Biochemist: The site on the small subunit of Citricoccus nitrite reductase mixes greasy side chains, charges and exposed backbone. How does a minibinder cover the nonpolar parts without stranding polar groups that give up water?

The target sequence is MTLTAVHPATQPATSATHATTDWQPVCPLEALEPLWAEAALVDHVQVAVVRLPSDEVVAVSHWDPYAKAHVMARGIVGSRGGRPTLTSPLHKQVYDLATGECLTDPALRLATFPVRVRDGIVAVGRHEQAA

The starting binder is GEKYYIELLDDYKNGKDKLFVFKYDAENDMYQLLATYVFPKEDSDKILSEFDDDDFREFDNESELKEFLDKIKEILGDDNIIKRRDFIYPV

Predicted starting complex, target first:
Amino acid sequence: MTLTAVHPATQPATSATHATTDWQPVCPLEALEPLWAEAALVDHVQVAVVRLPSDEVVAVSHWDPYAKAHVMARGIVGSRGGRPTLTSPLHKQVYDLATGECLTDPALRLATFPVRVRDGIVAVGRHEQAA
Amino acid sequence: GEKYYIELLDDYKNGKDKLFVFKYDAENDMYQLLATYVFPKEDSDKILSEFDDDDFREFDNESELKEFLDKIKEILGDDNIIKRRDFIYPV
Repeated sequence: MTLTAVHPATQPATSATHATTDWQPVCPLEALEPLWAEAALVDHVQVAVVRLPSDEVVAVSHWDPYAKAHVMARGIVGSRGGRPTLTSPLHKQVYDLATGECLTDPALRLATFPVRVRDGIVAVGRHEQAA
Repeated sequence: GEKYYIELLDDYKNGKDKLFVFKYDAENDMYQLLATYVFPKEDSDKILSEFDDDDFREFDNESELKEFLDKIKEILGDDNIIKRRDFIYPV
């Protein structure tokens, strides 16, 4: 059934990402210190790459839209209510690392990027995920 | 008009504090991160008096910025303050 095939709970973005993702290796997993974000160049985009305590790796834009600066990888990794967060070093806006939403200003969002870890190598998708 | 800033940021989860050096371009309302330094959290008390109540310091020119940064490095010791890489690369 066409409707059934396209309606798994989170399927649309995941399916599109799997089918068309153009992966760029950025670093070995062991080069990422948990809770210390790193900036990576993915194609021509600056991306903040974060290794969480669970060893999940997430990627968001390095551009802080509030501060108008490439600074997000220099922020503080934390959590609010179990949600992993990244706080900008400049104006202390707090972003949800899973969704990119700013928890301190609902008009703001960081682009998020798909991440793959395979054979000890972290790779980031060259195109941001749909919101 | 360009301004320069140094900011002290507490990253208590890693036992290290960060010191950021920024350039502010007022014409374009943009910040540029020039450098990030990391040093042990216990050394922050040695330099707190050099910053205002917001852990911030503004400079009108690069010469004043450099003089202040050199003062901070002297207080902390060259071996105790590490410049962080700008980008991570594949091995």

Structural biologist: Every structure and binding outcome here is computed, not measured. Mutated residues belong to the binder and their partners to the target, and each variant is built on the incumbent, the best design so far.

Biochemist: What is expected from glutamine in place of Lys18, isoleucine in place of Tyr31 and leucine in place of Ile88?

Structural biologist: Binding is predicted to be better, so this becomes the incumbent. In the binder's tail loop, Leu88 trades the target's Ala31 and Ala40 for Leu32, keeping its backbone hydrogen bond with Ala39. On the strands, Ile31 adds Ala69 but loses a backbone bond with Lys68, and Gln18 gives up bonds to the Arg74 and Gly75 backbone. Better nonpolar fit may outweigh those losses, though no mutation is isolated.

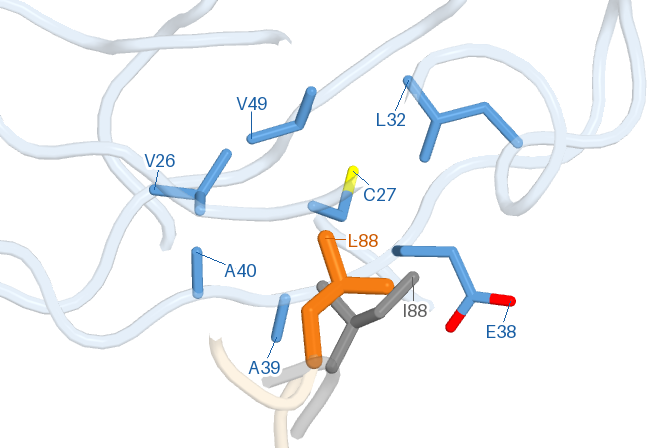
Leucine (orange) in place of Ile88 (gray), with target residues in blue, including Cys27, Leu32 and Ala39. Each close-up shows one of several predicted models, with close polar atoms joined by dashes; the text follows the consensus of the predictions, so the two can differ.

Biochemist: Are isoleucine in place of Glu7, isoleucine in place of Lys16 and methionine in place of Phe87 an upgrade or a downgrade?

Structural biologist: A large predicted downgrade. The isoleucines forfeit salt bridges to the target's Lys92 and Glu33, and position 16 leaves Trp36. Where Phe87 spans Ala39, Ala40, Leu41 and Gln46, methionine reaches only Ala40.

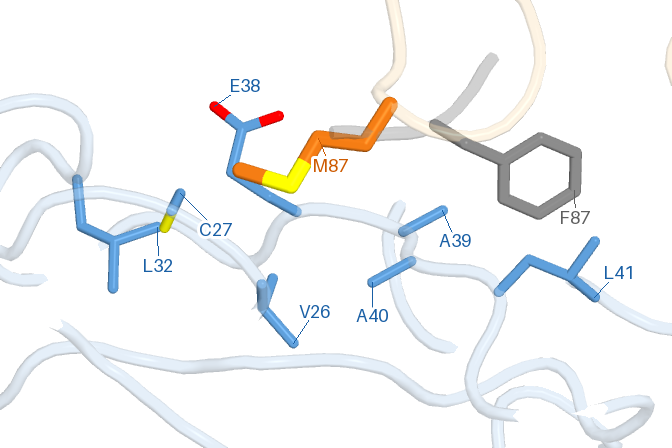
Methionine in place of Phe87, near the target's Ala39, Ala40 and Leu41.

Biochemist: How do histidine in place of Asn14, valine in place of Phe87 and tyrosine in place of Leu88 rank?

Structural biologist: Below the incumbent in predicted binding. His14 gains contacts along the target's loop from Glu33 to Trp36, but Val87 loses Ala39 and Gln46, and Tyr88 loses Leu32. The binder's Arg85 also drops its salt bridge to Glu38, so a poorer tail fit may be responsible.

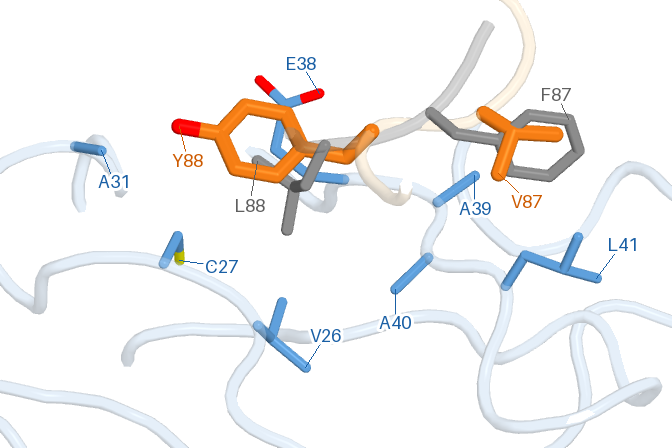
Tyrosine in place of Leu88 and valine in place of Phe87, near the target's Cys27, Ala40 and Leu41.

Biochemist: Are methionine in place of Phe20, glutamate in place of Asp29 and aspartate in place of Leu88 harmful or helpful?

Structural biologist: Roughly neutral in the predictions. Met20 loses Val71 and Leu90, and position 29 scarcely participates either way. Asp88 abandons Cys27 and Leu32 and sits near the like-charged Glu38, but forms a salt bridge with Arg74. That bridge and new contacts from the binder's Tyr89 may compensate.

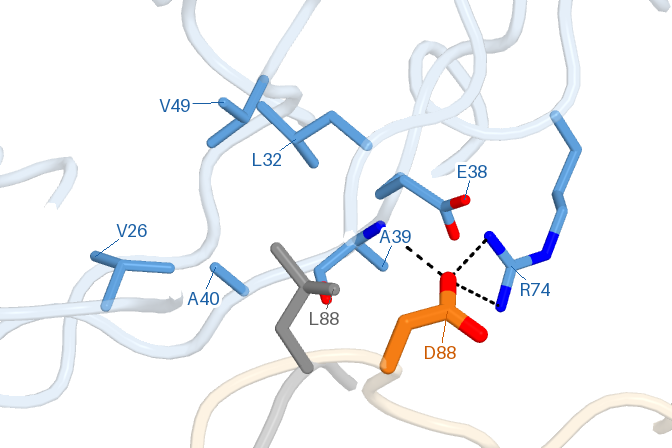
Aspartate in place of Leu88, near the target's Glu38, Ala39 and Arg74.

Biochemist: Is the binder improved by arginine in place of Leu33, tryptophan in place of Phe87 and isoleucine in place of Tyr89?

Structural biologist: It appears not; predicted binding falls sharply, and no reliable complex emerges. Leu33 and Tyr89 only graze the target beforehand. Arginine might repel the target's nearby Arg74, or tryptophan might overfill Phe87's spot.

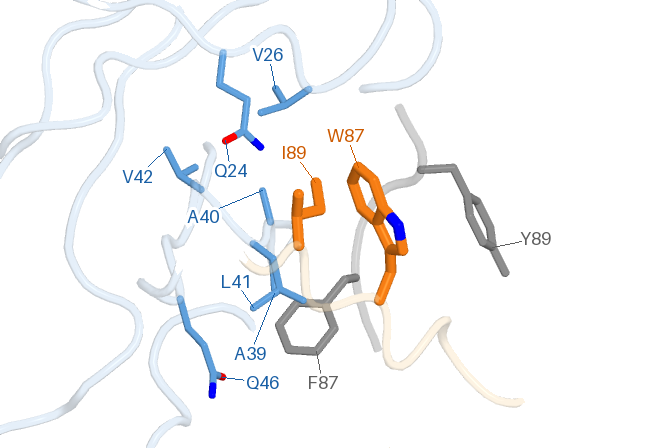
Tryptophan in place of Phe87 and isoleucine in place of Tyr89, overlaid on the earlier pose near the target's Val26, Ala40 and Leu41.

Biochemist: What is the outlook for asparagine in place of Phe20?

Structural biologist: Predicted binding improves, and this variant becomes the incumbent. On the binder's second strand, the ring lies against Val71, Arg74, Pro89 and Leu90; the small amide instead hydrogen-bonds to the backbone of Arg74. The binder's Glu7, Leu9 and Leu33 gain packing too. This mutation stands alone, so it earns the credit, plausibly for satisfying a backbone group while letting its neighbors settle closer.

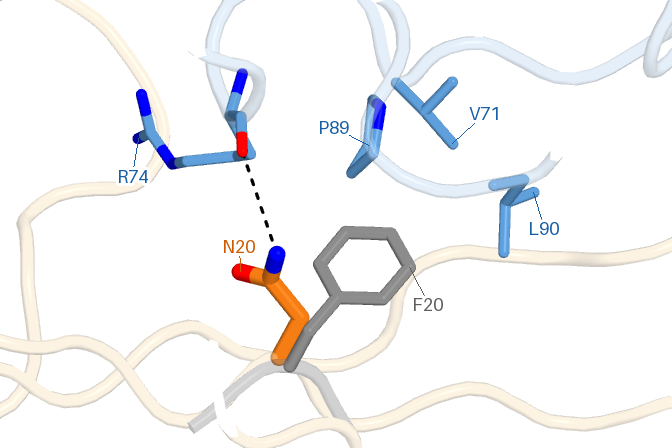
Asparagine in place of Phe20, near the target's Val71, Arg74, Pro89 and Leu90.

Biochemist: Upgrade or downgrade for leucine in place of Glu7, arginine in place of Lys16 and isoleucine in place of Leu19?

Structural biologist: A predicted sideways move, so the incumbent stays. Arg16 preserves lysine's salt bridge to Glu33 and packing on Trp36, as suits another long cation. Leu7 exchanges Pro89 and the Lys92 bridge for Leu90, suggesting that bridge is dispensable. Neither residue at 19 makes lasting contact.

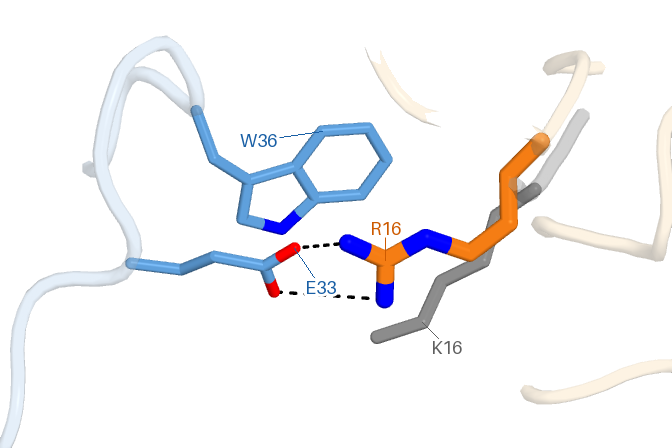
Arginine in place of Lys16, beside the target's Glu33 and Trp36.

Biochemist: Where do histidine in place of Lys16, valine in place of Leu33 and valine in place of Leu88 rank?

Structural biologist: Far below the incumbent, with no dependable predicted arrangement. All shorten side chains that touch the target: Lys16 at Glu33 and Trp36, Leu33 at Arg74, and Leu88 among Cys27, Leu32, Ala40 and Val49. Lost reach is plausible, as is lost charge, since histidine is mostly neutral.

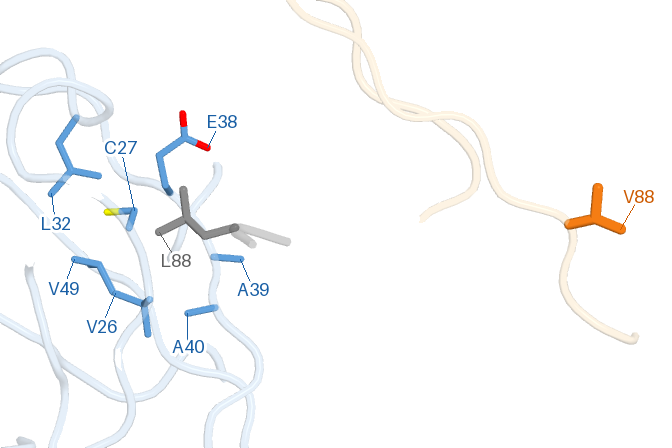
Valine in place of Leu88, overlaid on the earlier pose near the target's Cys27, Leu32 and Val49.

Biochemist: Do leucine in place of Tyr12, proline in place of Lys13 and asparagine in place of Tyr89 harm or help?

Structural biologist: They are predicted to help, and all carry forward. Tyr12 has no stable partner, whereas Leu12 nestles against the hydrophobic Trp36 and Ile76. Pro13 keeps Leu35, loses a bond to Val77's backbone and may stiffen this binder loop, where Asn14 shifts from Trp36 toward Glu33 and Pro34. Position 89 remains marginal. The loop probably explains the gain.

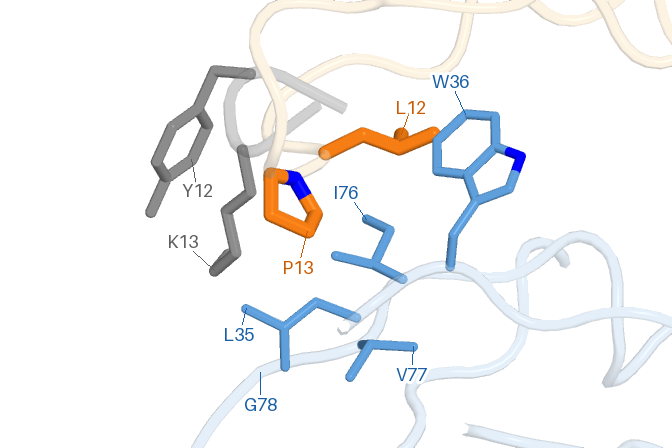
Proline in place of Lys13 and leucine in place of Tyr12, near the target's Leu35, Trp36 and Ile76.

Biochemist: Do tyrosine in place of Leu9, valine in place of Arg84 and tyrosine in place of Phe87 improve the binder?

Structural biologist: Apparently not; predicted binding is much worse, and the docking is uncertain. Valine cannot reproduce Arg84's salt bridge with Glu38 or its hydrogen bond to Ala37's backbone. The tyrosines could also crowd Leu9's site at Gly75, Ile76 and Pro89, or Phe87's beside Leu41.

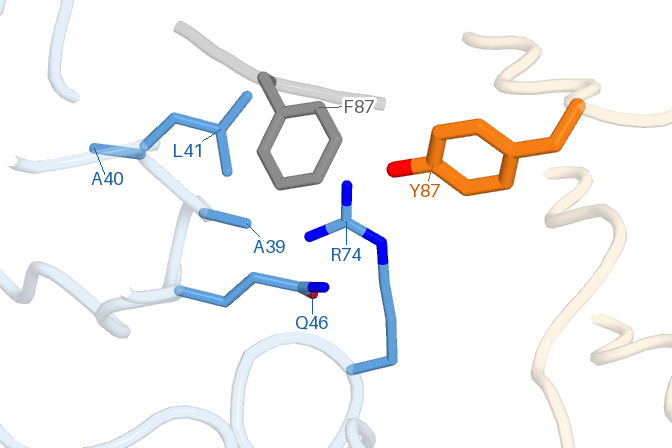
Tyrosine in place of Phe87, overlaid on the earlier pose near the target's Ala40, Leu41 and Gln46.

Biochemist: What should we expect from phenylalanine in place of Glu7, asparagine in place of Leu12 and methionine in place of Ile31?

Structural biologist: Binding is expected to be impaired. Phe7 moves from Pro89 to Leu90, polar Asn12 keeps Trp36 but loses Ile76, and Met31 keeps Leu90 but loses Ala69. Thinner nonpolar coverage is a reasonable explanation, though the binder's Gln18 also loses a bond it has by now regained to Arg74's backbone.

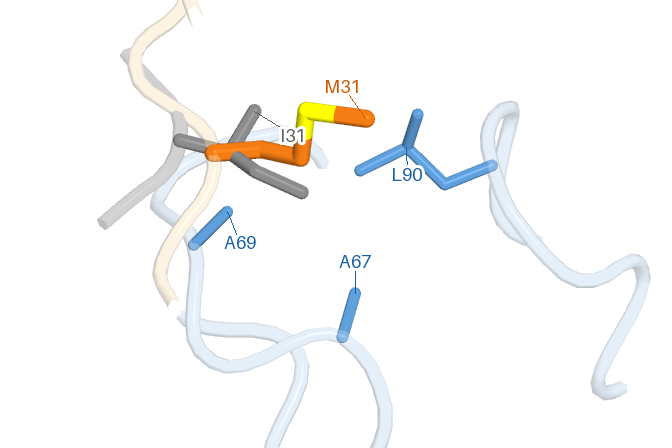
Methionine in place of Ile31, near the target's Ala67, Ala69 and Leu90.

Biochemist: Would proline in place of Leu9, alanine in place of Asp10 and tyrosine in place of Phe22 be an upgrade?

Structural biologist: A downgrade, by prediction. Pro9 lets go of Gly75, Ile76 and Pro89 and, lacking a backbone amide hydrogen, may disturb the binder's first strand. Position 10 still just brushes Ile76, and Tyr22 retains Leu90, making proline the main suspect.

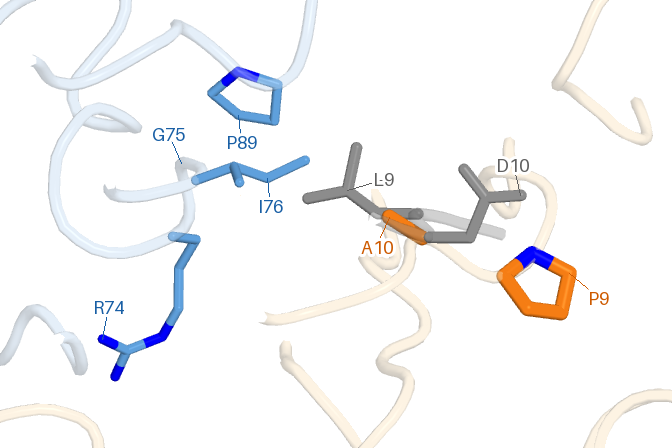
Proline in place of Leu9 and alanine in place of Asp10, near the target's Gly75, Ile76 and Pro89.

Biochemist: How would you rank arginine in place of Lys16, tyrosine in place of Phe87 and glutamine in place of Val91?

Structural biologist: Far below the incumbent in the modelling, which finds no convincing complex. Arg16 appears in an earlier neutral variant, so suspicion falls on the tail. Tyr87 may bury an unpaired hydroxyl, and Gln91 puts a polar group where valine meets Pro28 and Ile121.

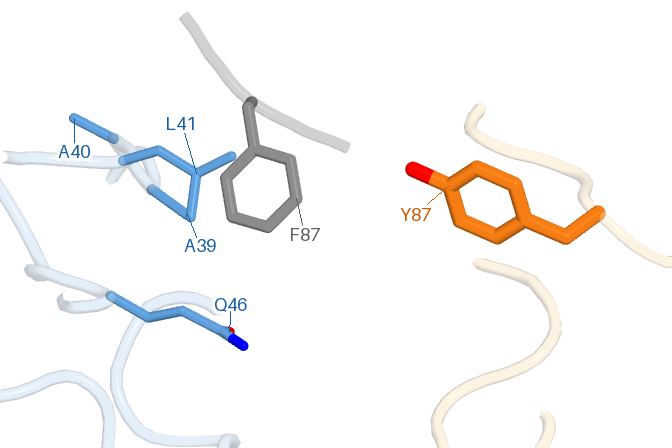
Tyrosine in place of Phe87, overlaid on the earlier pose beside the target's Ala39, Ala40 and Leu41.

Biochemist: Helpful or harmful: proline in place of Lys16, serine in place of Ile31 and alanine in place of Thr36?

Structural biologist: Very harmful, the predictions say, leaving no trustworthy pose. Proline cannot bridge to Glu33, serine offers little to Ala69 and Leu90, and alanine shrinks a side chain that rests on Arg74. These substitutions also tend to weaken strands, so the fold itself may suffer.

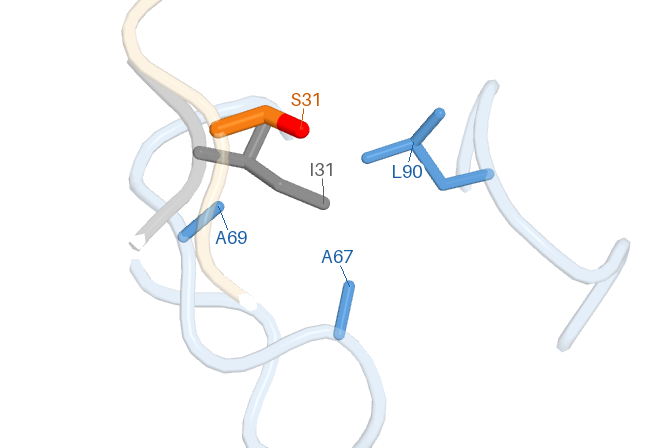
Serine in place of Ile31, overlaid on the earlier pose near the target's Ala69 and Leu90.

Biochemist: Is the design improved by alanine in place of Leu12, leucine in place of Pro13 and glycine in place of Asn14?

Structural biologist: It seems not; predicted binding worsens. Leu13 still touches Leu35, but Ala12 loses Trp36 and Ile76, and Gly14 loses hydrogen bonds to Glu33 and the Pro34 backbone. The loop probably becomes floppier as well.

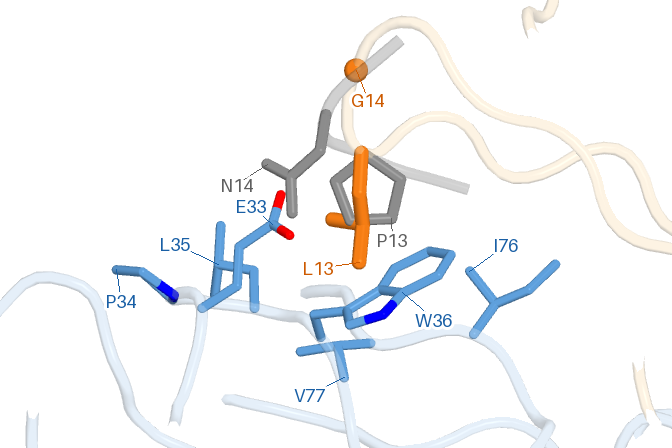
Leucine in place of Pro13 and glycine in place of Asn14, near the target's Glu33, Pro34 and Leu35.

Biochemist: What is the forecast for aspartate in place of Arg84?

Structural biologist: Much weaker predicted binding, from this mutation alone. Arginine lies against Trp36 and Arg74, bonds to Ala37's backbone and pairs with Glu38. Aspartate merely skims Trp36, and the binder shifts, losing contacts from its Leu9, Pro13 and Asn14. Arginine's reach and attraction to Glu38 evidently outweigh any repulsion from Arg74.

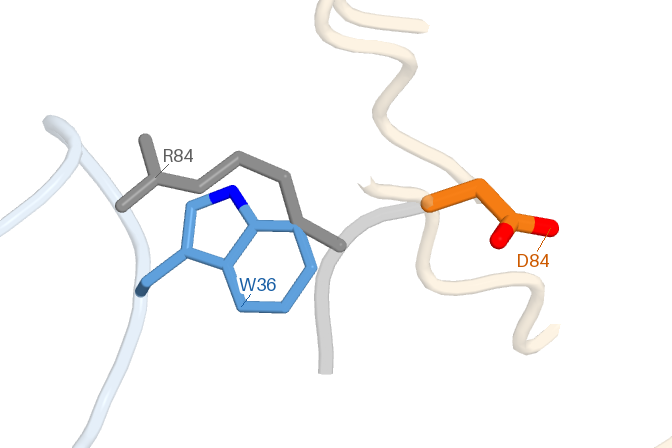
Aspartate in place of Arg84 near the target's Trp36, with the old binder overlaid on the new pose.

Biochemist: Do valine in place of Leu9, leucine in place of Phe22 and aspartate in place of Phe87 make an upgrade or a downgrade?

Structural biologist: A steep predicted downgrade. Val9 retains only Ile76, Leu22 hardly reaches Leu90, and Asp87 keeps only Ala39, bringing charge to a largely nonpolar patch. The binder's Asn20 also loses its bond to Arg74. Smaller side chains seem to loosen several areas at once.

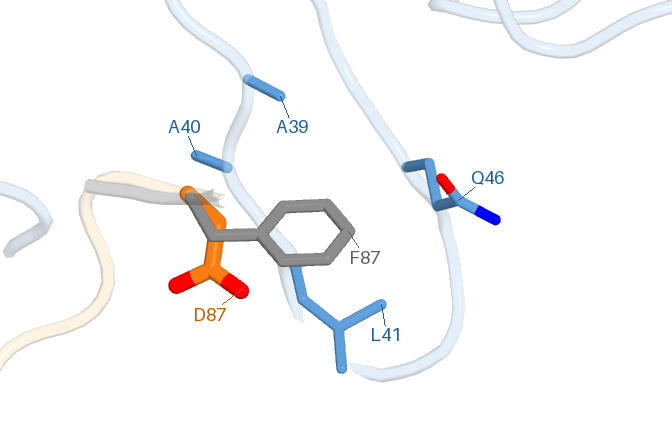
Aspartate in place of Phe87, near the target's Ala39, Ala40, Leu41 and Gln46.

Biochemist: Where would you place isoleucine in place of Phe22, isoleucine in place of Val38 and phenylalanine in place of Arg84?

Structural biologist: Far below the incumbent in predicted binding, with no credible docking. Phe22's contact with Leu90 and Val38's with Trp36 may be disturbed. Phenylalanine cannot supply Arg84's charge or hydrogen bond, a suspect given the aspartate result.

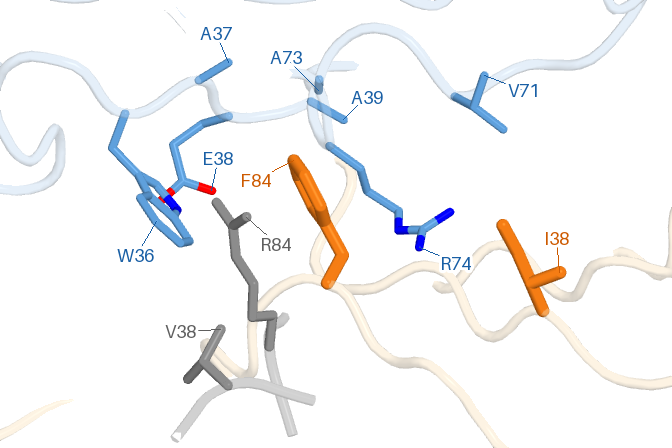
Phenylalanine in place of Arg84 and isoleucine in place of Val38, near the target's Trp36, Glu38 and Arg74.

Biochemist: Which design comes out best?

Structural biologist: The one carrying Leu12, Pro13, Gln18, Asn20, Ile31, Leu88 and Asn89. It is predicted to bind far better than the start, with a confidently modelled interface.

Its sequence is GEKYYIELLDDLPNGKDQLNVFKYDAENDMIQLLATYVFPKEDSDKILSEFDDDDFREFDNESELKEFLDKIKEILGDDNIIKRRDFLNPV

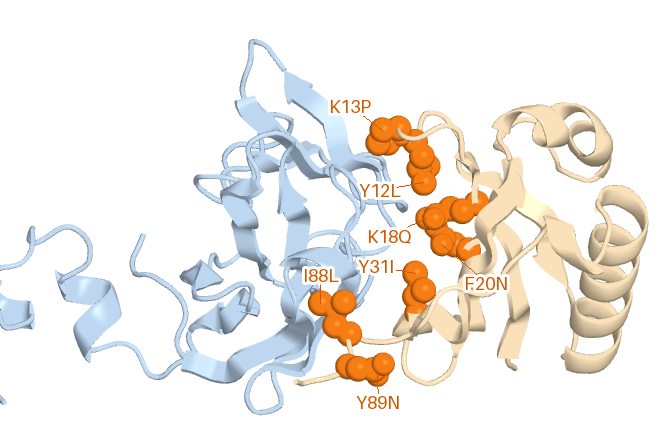
The final complex, with the target pale blue, the binder pale orange and side chains that differ from the start as orange spheres.

Biochemist: So what does this target want from a binder?

Structural biologist: The predictions favor arginine at binder position 84, facing the target's Glu38, and a small amide at 20 for Arg74's backbone; single mutations support both. Grouped mutations suggest phenylalanine at 87 against Ala40 and Leu41, leucines at 9 and 12 around Ile76, isoleucine at 31 against Ala69 and Leu90, and a hydrogen-bonding residue at 14 and long cation at 16 for Glu33. Leucine suits 88, whose backbone pairs with Ala39, though a variant with aspartate there holds level. The predictions discourage losing the arginine at 84, shrinking the nonpolar contacts and putting proline in strands. Every variant replacing Phe87 also fares worse, although always alongside other mutations.